Mutating an antibody Fv against a DUF2642 domain-containing protein

The site on this DUF2642 domain-containing protein from Bacillaceae mixes charged and nonpolar side chains across strands, loops and a helix. A binder has to cover the nonpolar patches without stranding a charge or a backbone group that water would otherwise satisfy. All structures here are models, and every statement about binding is a prediction drawn from a computed interface, not a measurement.

Target: MSTNNGGVLDILRKLAPGAPVAEIYLRGKKVPLVNYVTMTGDLVFFNGPNCEVCVFEVADINGVCFLPVEAD

Starting Fv: VH: EVKLVESGGGLVKPGGSLKLSCAASGFTFSSYKMSWVRQTPEKRLEWVATITVLGNLSYSLDSVKGRFTFFRDNARNTLYLQMSSLRSEDTAMYFCSREDRDTGLDYWGQGTLVTVSS VL: DVLMTQTPLSLPVGLGDQASISCRSSQSLEDMFGTNWLEWYLQKPGQSPKLLIYKASNRFSGVPDRFSGSGSGTDFTLKISRVEAEDLGVYYCFQSLFMPPTFGGGTKLEIK

Modelled complex:
């Protein structure tokens, strides 16, 4: 894993369970999501839009977008 | 009454620099990703970059990486594009646009013209 | 990069006619949850582009119901049931599934 993924990885490491996540980019392809669940080792877990738990390799994530916790 | 107004375009020689601004009003600017899209003289549309709500990440065309810097000032409701090492192929009308997760590029400014000519 | 091919390049119509514009992508625009990330934009003369259709078939707020989008995967269509003068301009399809997101080359809707 290159240190250029460090920005995304560092952000993911700071998320609390349930943190809203709008989408990730998985090798350049958008994956719309609902929220972060957890991260263990090289794997990260999210809830998807159809009540799925989705699991990805952290190394394959090259982008993450959030919704703000408060709109105002 | 979402409003986006670009500025800072002009005529510049190859290798030159420009800084574009996009002033936003009528919505909670800090809640939206913002994008730059350009339109060439041939009327082709080309996505250039998207910047995340916090401004801590941006995604851009490979052809502009290292030459264009994207940032936002959420306190001033303003999106910025710093261009350097400009090339003739960067000649275009530059639009800023608000990006909604579901609907896409839902509101656009009127554009600011950048001309790169020797 | 995902290539977006629009046909026709120019579409002359009479007012009141139906118009149909095609967009084909080089890769499927359907995500792993079944959503097609295809948008249609209209750029009227002298104006910036405006969003018409998102997720292949949903009309954006304020878009008249004479506009409809359909299709999935790699083949998408925009139809205008009764063309009005205000509908003239260039229509672009756009995919937002793959980075970089990419536009089609445009279809100019003009008076015959």
């Amino acid at each position: 894993m290159s240190t250029n993924n460090g920005g995304v990885l560092d952000i993911l490491r700071k998320l609390a369970p349930g943190a809203p996540v709008a989408e990730i980019y998985l090798r350049g392809k958008k994956v719309p999501l609902v929220n972060y669940v957890t991260m263990t080792g090289d794997l990260v877990f999210f809830n998807g839009p159809n009540c799925e738990v989705c699991v990805f390799e952290v190394a394959d994530i090259n982008g993450v977008c959030f919704l703000p916790v408060e709109a105002d | 009454e979402v409003k986006l107004v670009e500025s800072g375009g002009g005529l510049v020689k190859p290798g030159g620099s420009l800084k574009l601004s996009c002033a936003a009003s009528g919505f909670t600017f800090s809640s939206y990703k913002m994008s730059w899209v350009r339109q060439t003289p041939e009327k082709r549309l080309e996505w250039v970059a998207t910047i995340t709500v916090l401004g801590n990440l941006s995604y851009s065309l490979d052809s502009v990486k290292g030459r264009f810097t994207f940032f936002r000032d959420n306190a001033r409701n303003t999106l910025y594009l710093q261009m350097s090492s400009l090339r003739s192929e960067d000649t275009a009308m530059y639009f800023c646009s608000r990006e909604d997760r579901d609907t896409g590029l839902d509101y656009w400014g009127q554009g600011t013209l950048v001309t790169v000519s020797s | 990069d995902v290539l977006m091919t629009q046909t026709p390049l120019s579409l002359p119509v009479g007012l009141g006619d139906q118009a149909s514009i095609s967009c084909r992508s080089s890769q499927s625009l359907e995500d792993m949850f079944g959503t097609n990330w295809l948008e249609w934009y209209l750029q009227k003369p002298g104006q910036s582009p405006k969003l018409l259709i998102y997720k292949a078939s949903n009309r954006f707020s304020g878009v008249p119901d004479r506009f409809s989008g359909s299709g999935s995967g790699t083949d998408f269509t925009l139809k205008i049931s009764r063309v009005e003068a205000e509908d003239l301009g260039v229509y672009y399809c756009f995919q937002s599934l793959f980075m970089p997101p990419t536009f089609g080359g445009g279809t100019k809707l003009e008076i015959k």

H: and L: mark the binder's heavy and light chains, each numbered sequentially, and residues without a prefix belong to the target. Each variant is built on and compared with the template, the best design so far.

L:Met32 to Gln in CDR-L1, with L:Ser96 to Asn in CDR-L3, is predicted to destabilize the complex strongly. In the template, the methionine lies against Val31 and the serine backbone hydrogen-bonds to Lys30. The variant has no reliable pose, and either mutation could be responsible.

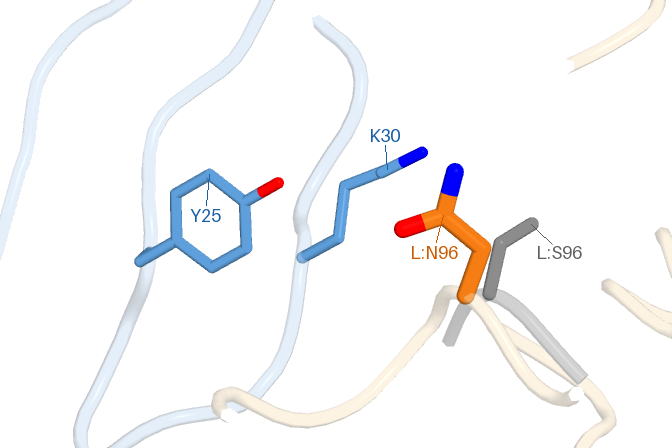
L:Ser96 to Asn near Tyr25 and Lys30, with the old side chain gray, the new one orange and target residues blue. These views use one predicted model apiece and draw its polar contacts as dashes; the text follows the consensus of the predictions, so the two can differ.

L:Phe33 to Ile, in CDR-L1, is also predicted to be strongly destabilizing. The phenyl ring covers Val31, Pro32, Pro49, Glu52 and Cys54. With isoleucine the binding pose is uncertain, perhaps because a short, branched side chain cannot span that patch.

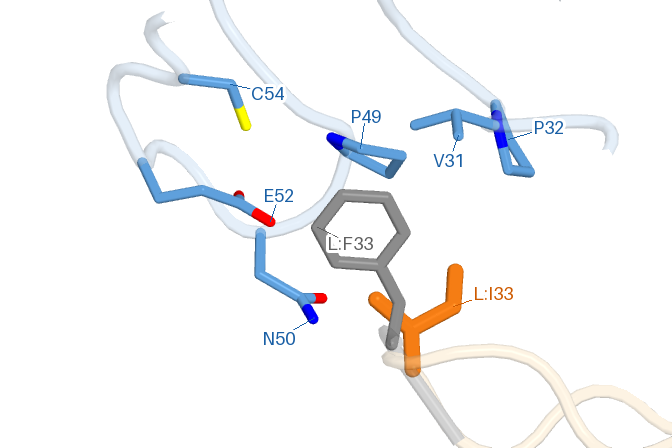
L:Phe33 to Ile beside Val31, Pro32, Pro49, Glu52 and Cys54.

Mutating L:Phe33 to Arg is predicted to destabilize the complex. Arginine could in principle pair with Glu52, but no dependable pose emerges. A flexible, charged chain is probably a poor cover for the prolines.

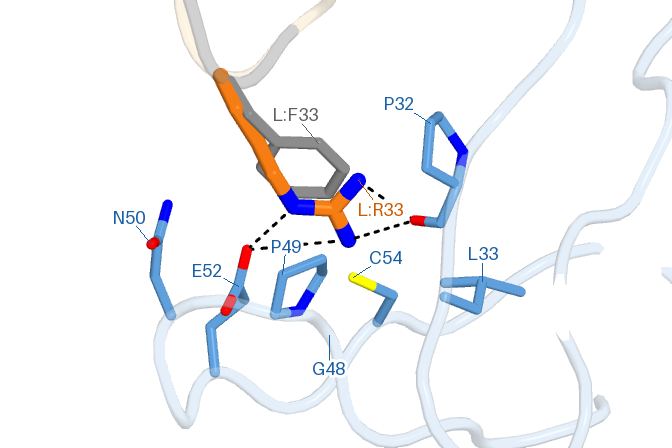
L:Phe33 to Arg beside Pro32, Pro49, Glu52 and Cys54.

H:Ser31 to Gly, L:Phe33 to Asn, L:Trp37 to Tyr and L:Ser96 to Ala together give a large predicted destabilization. The template's H:Ser31 only grazes Pro68, while L:Trp37 rests against Lys30 and Pro32. The variant cannot be placed with confidence. Removing one ring from Pro32 and shrinking another may be costly, but no mutation is isolated.

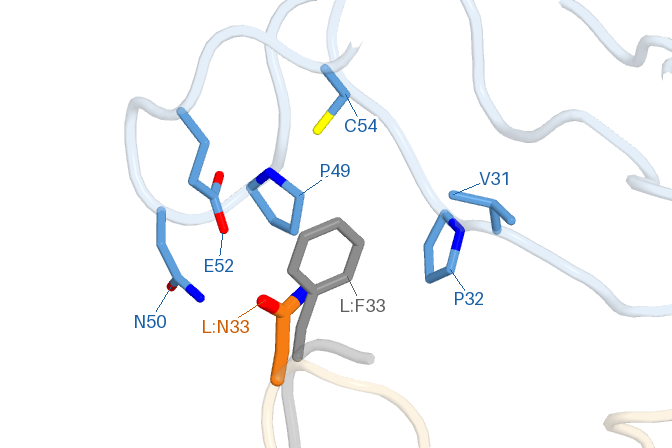
L:Phe33 to Asn near Val31, Pro32 and Pro49, with the variant laid onto the template's pose.

With L:Phe33 to Leu, the complex is predicted to be much less stable. The pose is again unresolved. Leucine keeps the nonpolar character, so the patch around Pro32 and Pro49 seems to need a ring's broad, flat face as well.

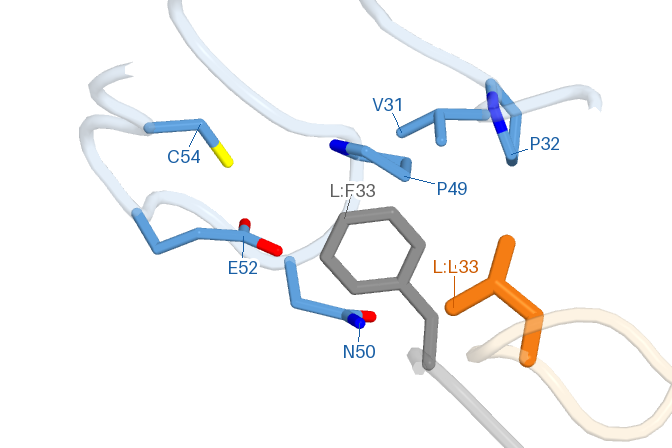
L:Phe33 to Leu beside Val31, Pro32, Pro49 and Cys54.

L:Phe33 to Trp is predicted to stabilize the complex. The indole keeps Pro32, Pro49, Glu52 and Cys54, trades Val31 for Gly48, and hydrogen-bonds to the Pro32 backbone. Elsewhere, H:Asn56 meets Ile11 and H:Leu57 meets Gly7. Keeping an aromatic face while adding a donor may help in this background. This variant becomes the template.

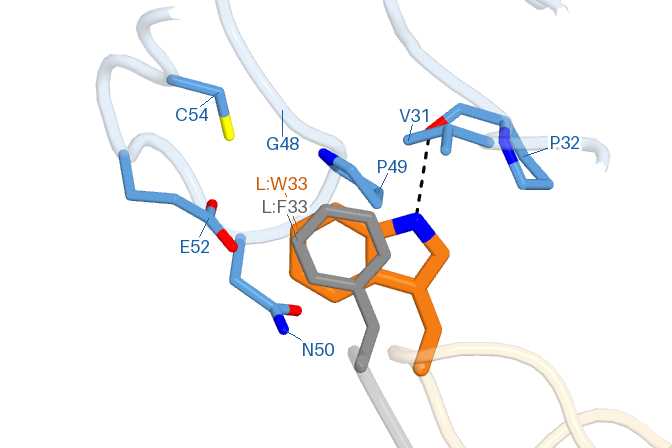
L:Phe33 to Trp among Pro32, Gly48, Pro49, Glu52 and Cys54.

L:Leu97 to His, in CDR-L3, is predicted to destabilize the complex. The backbone hydrogen bond with Lys30 survives, but the leucine's packing against Lys29 and Lys30 goes. So do the new heavy-chain contacts with Ile11 and Gly7, and that of L:Met99 with Gly28. A rigid, polar ring may fit poorly beside these lysines.

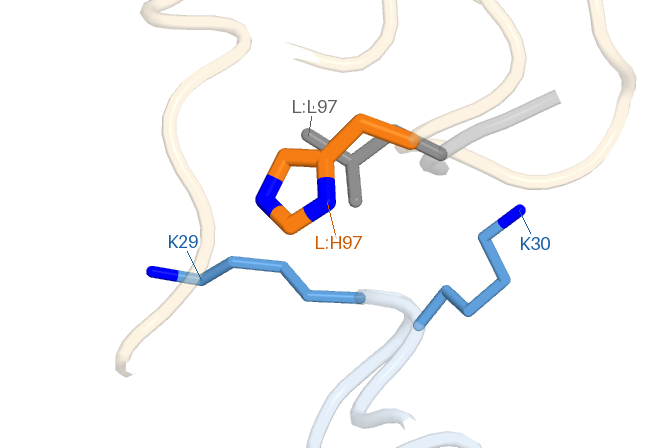
L:Leu97 to His beside Lys29 and Lys30.

Pairing H:Thr52 to Asp, in CDR-H2, with L:Leu97 to Ser is predicted to stabilize the complex. The marginal contact of H:52 shifts from Val64 and Cys65 to Phe66. The serine keeps the backbone bond with Lys30, and the backbones of L:Ser28 and L:Glu30 gain hydrogen bonds to Lys29. The packing lost with histidine is lost here too, so that loss alone cannot explain the histidine result. A small side chain may free Lys29 to reach CDR-L1, though the aspartate could also contribute. Both mutations enter the template.

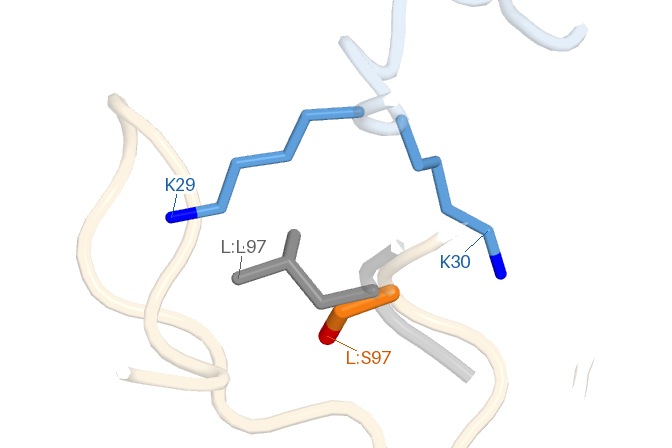
L:Leu97 to Ser beside Lys29 and Lys30.

The combination of H:Leu54 to Tyr, H:Gly55 to Pro, H:Arg101 to His and L:Phe98 to Asp is predicted to stabilize the complex. In CDR-H2, the tyrosine reaches Ile11 and Phe66, where leucine had no steady contact, and the proline, like the glycine, has no lasting partner. In CDR-H3, histidine gives up arginine's hydrogen bonds to the Ala22 and Leu33 backbones and leans on Leu67. In CDR-L3, aspartate stays against Lys29 and adds a salt bridge to it.

Nearby, H:Asp52 now hydrogen-bonds to the Phe66 backbone, H:Val53 touches Phe66, and L:Ser97 hydrogen-bonds to Lys29. Better nonpolar cover and charge pairing are both plausible causes, but their shares cannot be separated. All four mutations are carried forward.

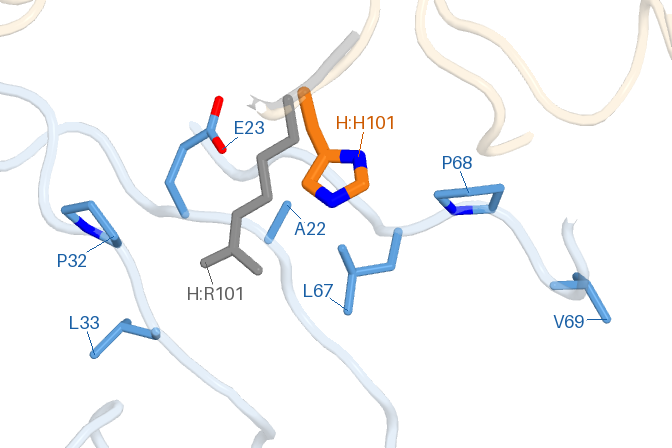
H:Arg101 to His near Ala22, Leu33 and Leu67.

H:Ser31 to Asn with H:Asn56 to Gly leaves predicted stability about the same. In CDR-H1, the new asparagine keeps the Pro68 contact and hydrogen-bonds to the Glu70 backbone, while H:56 has no steady partner before or after. The added bond may merely replace one to water. The template stays.

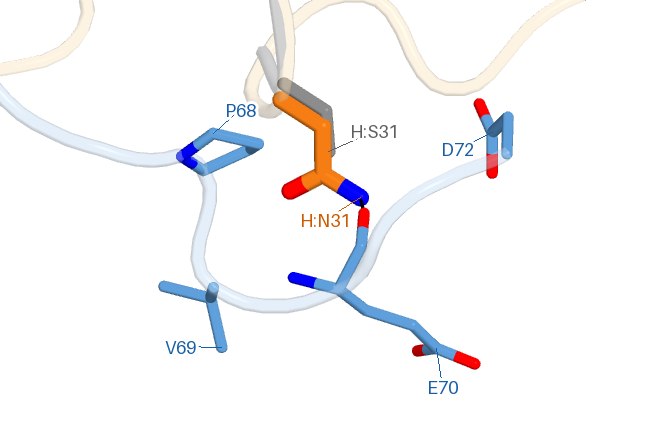
H:Ser31 to Asn near Pro68 and Glu70.

H:Ser58 to Phe together with L:Asp31 to Leu is predicted to destabilize the complex sharply. Where serine only brushed Thr3, the phenylalanine lies against Asn4 and its backbone hydrogen-bonds to Thr3 and Asn4. In CDR-L1, however, the leucine contacts Lys30 instead of Pro32, L:Met32 leaves Val31, and the backbone bonds from L:Ser28 and L:Glu30 to Lys29 disappear. Disruption of this loop may outweigh the gains at the target's N-terminus, although neither mutation is tested alone.

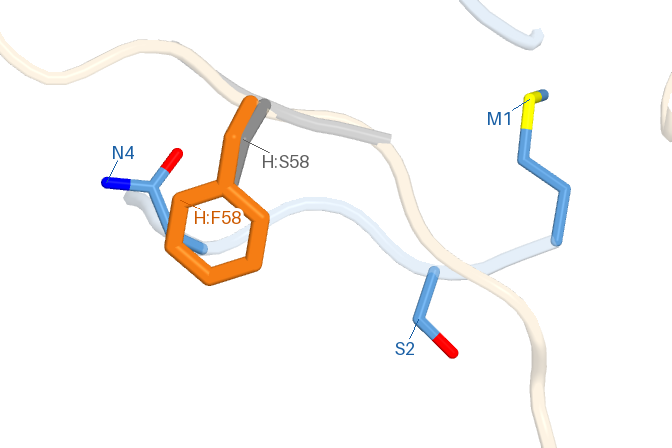
H:Ser58 to Phe near Met1, Ser2 and Asn4.

L:Met99 to Asp, in CDR-L3, is predicted to be roughly neutral. Aspartate keeps the Tyr25 contact and the backbone bond with Gly28, and adds packing against Met1 and Gly28 and a hydrogen bond to Asn62. L:Asp98 loses its packing against Lys29. The backbone may matter more than the side chain at L:99, and the template is unchanged.

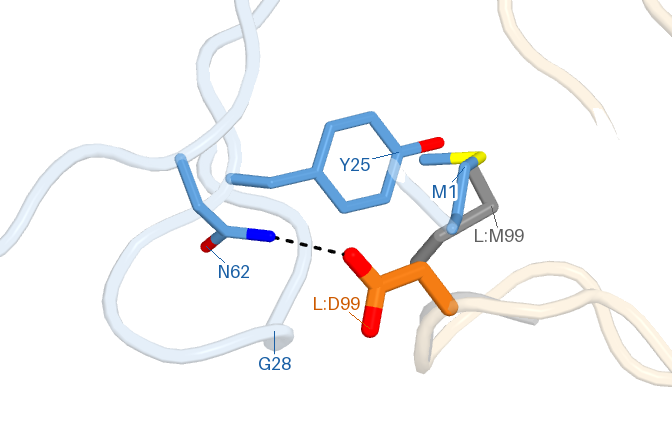
L:Met99 to Asp among Met1, Tyr25, Gly28 and Asn62.

A variant with H:Ser31 to Gly, H:Asn56 to Asp, H:Leu57 to Met and L:Asp98 to Glu is predicted to destabilize the complex. Glycine barely reaches Pro68, and H:56 still lacks a partner. Methionine keeps Ile11 but loses Phe66, as does H:Val53. Glutamate, despite carrying the same charge, fails to retain the Lys29 salt bridge, perhaps because it is too long. Any of these losses could contribute.

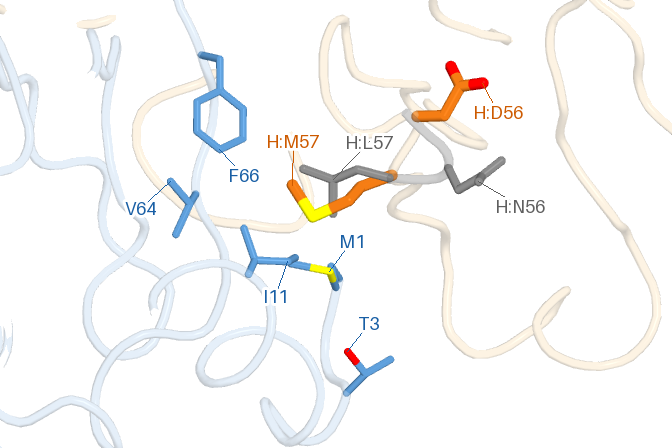
H:Leu57 to Met and H:Asn56 to Asp near Ile11, Val64 and Phe66.

Little change in stability is predicted for H:Ser31 to Asn with L:Met32 to Ile. The new side chains keep the old contacts, with Pro68 and Val31 respectively, though L:Asp98 loses its packing against Lys29. Another nonpolar residue seems able to serve at L:32. Neither mutation is kept.

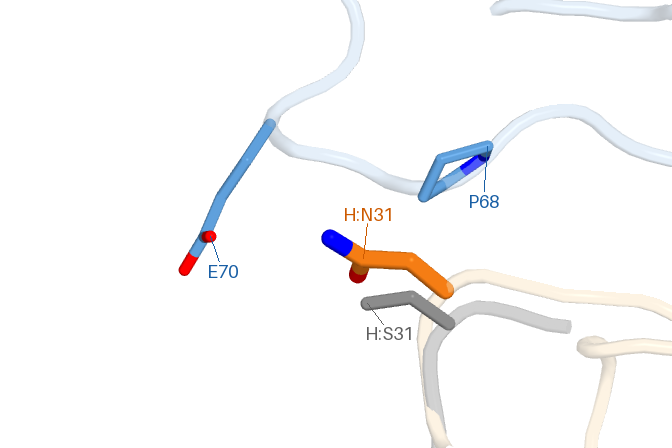
H:Ser31 to Asn beside Pro68 and Glu70.

H:Ser31 to Asn with H:Asp102 to Lys is predicted neither to stabilize nor to destabilize the complex appreciably. The asparagine only skims Pro68 and Val69. H:102, in CDR-H3, has no steady target contact with either charge, which probably explains why the reversal is tolerated. The template stands.

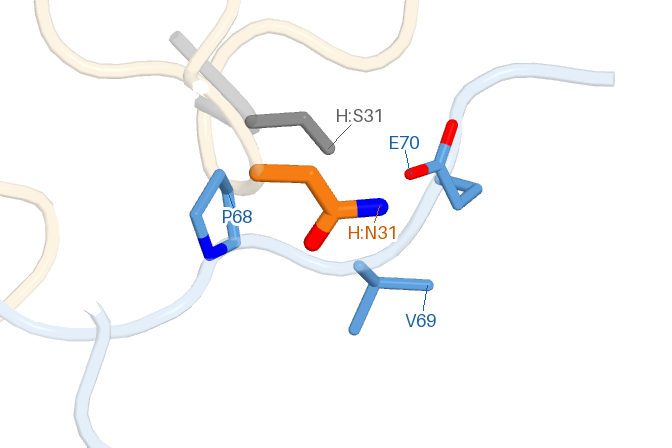
H:Ser31 to Asn near Pro68, Val69 and Glu70.

H:Leu57 to Trp plus H:Tyr59 to Asp, both in CDR-H2, is predicted to destabilize the complex. Tryptophan lies against Gly63 and Cys65 instead of Ile11 and Phe66. Aspartate loses tyrosine's packing against Thr3 and Gly63 and its hydrogen bond to the Val64 backbone, and only grazes Met1. It is probably too short to replace the tyrosine, but the tryptophan may share the cost.

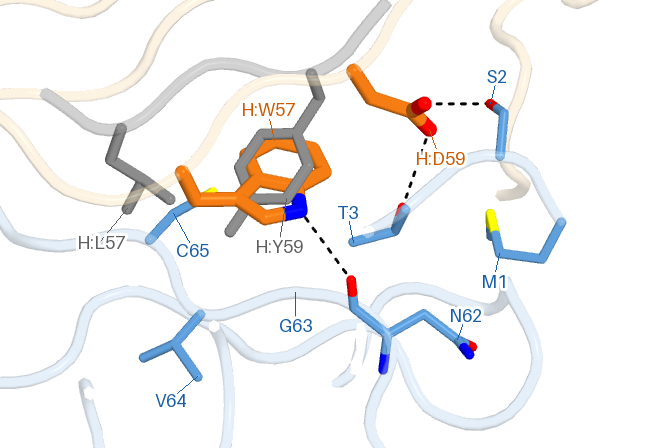
H:Leu57 to Trp and H:Tyr59 to Asp near Thr3, Gly63, Val64 and Cys65.

On its own, H:Leu57 to Asn has little predicted effect on stability. Asparagine keeps Ile11, loses Phe66 and hydrogen-bonds to the Val64 backbone, while H:Lys33 and H:Tyr59 pick up Cys65. These gains may offset the lost packing. The template retains leucine.

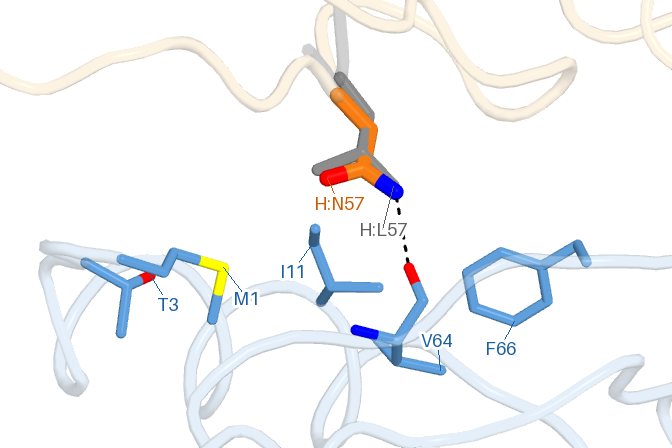
H:Leu57 to Asn near Ile11, Val64 and Phe66.

Reverting L:Trp33 to Phe leaves the complex about as stable in the prediction. The phenyl ring loses the Pro32 hydrogen bond and the Gly48 and Glu52 contacts, but regains Val31 and still covers Pro32, Pro49 and Cys54. Tryptophan's earlier advantage thus appears to depend on the rest of the binder, with the aromatic face as the consistent feature. The template keeps tryptophan.

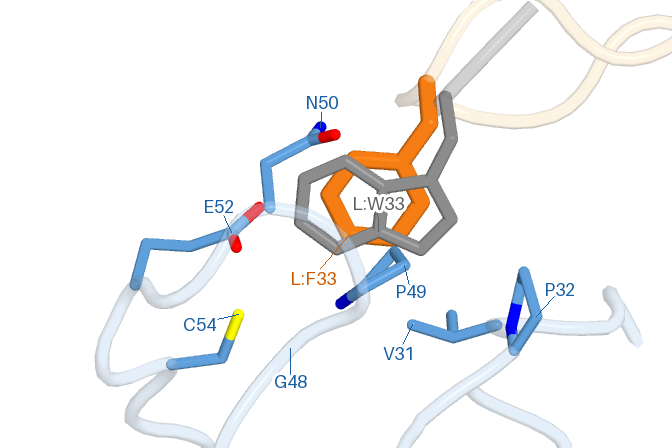
L:Trp33 to Phe among Val31, Pro32, Pro49 and Cys54.

The best design overall carries H:Asp52, H:Tyr54, H:Pro55, H:His101, L:Trp33, L:Ser97 and L:Asp98. It is predicted to form a far more stable complex than the starting Fv, with moderate confidence in the modeled interface.

Final Fv: VH: EVKLVESGGGLVKPGGSLKLSCAASGFTFSSYKMSWVRQTPEKRLEWVATIDVYPNLSYSLDSVKGRFTFFRDNARNTLYLQMSSLRSEDTAMYFCSREDHDTGLDYWGQGTLVTVSS VL: DVLMTQTPLSLPVGLGDQASISCRSSQSLEDMWGTNWLEWYLQKPGQSPKLLIYKASNRFSGVPDRFSGSGSGTDFTLKISRVEAEDLGVYYCFQSSDMPPTFGGGTKLEIK

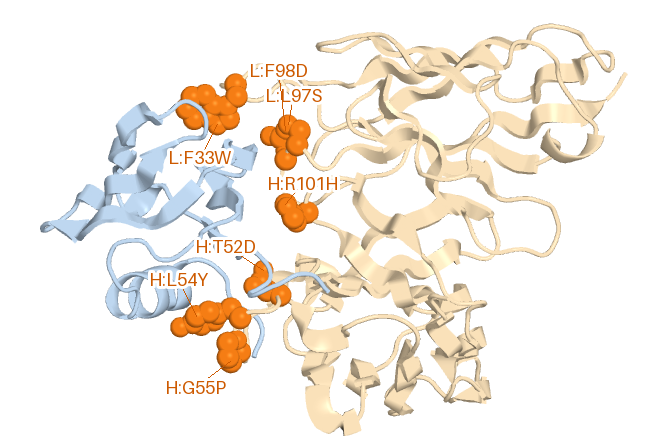
The final complex, with the target pale blue, the binder pale orange and side chains that differ from the start shown as orange spheres.

For this target, the predictions most clearly favor an aromatic ring, Trp or Phe, at L:33 over Pro32, Pro49 and Cys54. Ile, Leu and Arg are all disfavored there. The favored models place L:Trp37 against Lys30 and Pro32, and a nonpolar L:32 against Val31. CDR-L3 makes backbone hydrogen bonds with Gly28 and Lys30, while Lys29 is met by the CDR-L1 backbone, a small polar L:Ser97 and a short acidic L:Asp98.

On the heavy chain, the favored arrangement covers Ile11 and Phe66 with H:Tyr54 and H:Leu57, bonds H:Asp52 and H:Tyr59 to the target backbone, and pairs H:Lys33 with Glu23. Support for these residues, and for those around Lys29, comes mostly from grouped mutations or modeled contacts alone. H:31, H:56, H:102 and L:99 appear to allow some variation, as does Asn at H:57. The predictions argue against His at L:97 and, less directly, against replacing L:Asp31 or H:Tyr59 or lengthening L:Asp98. Extra contacts with the target's ends bring no clear predicted gain.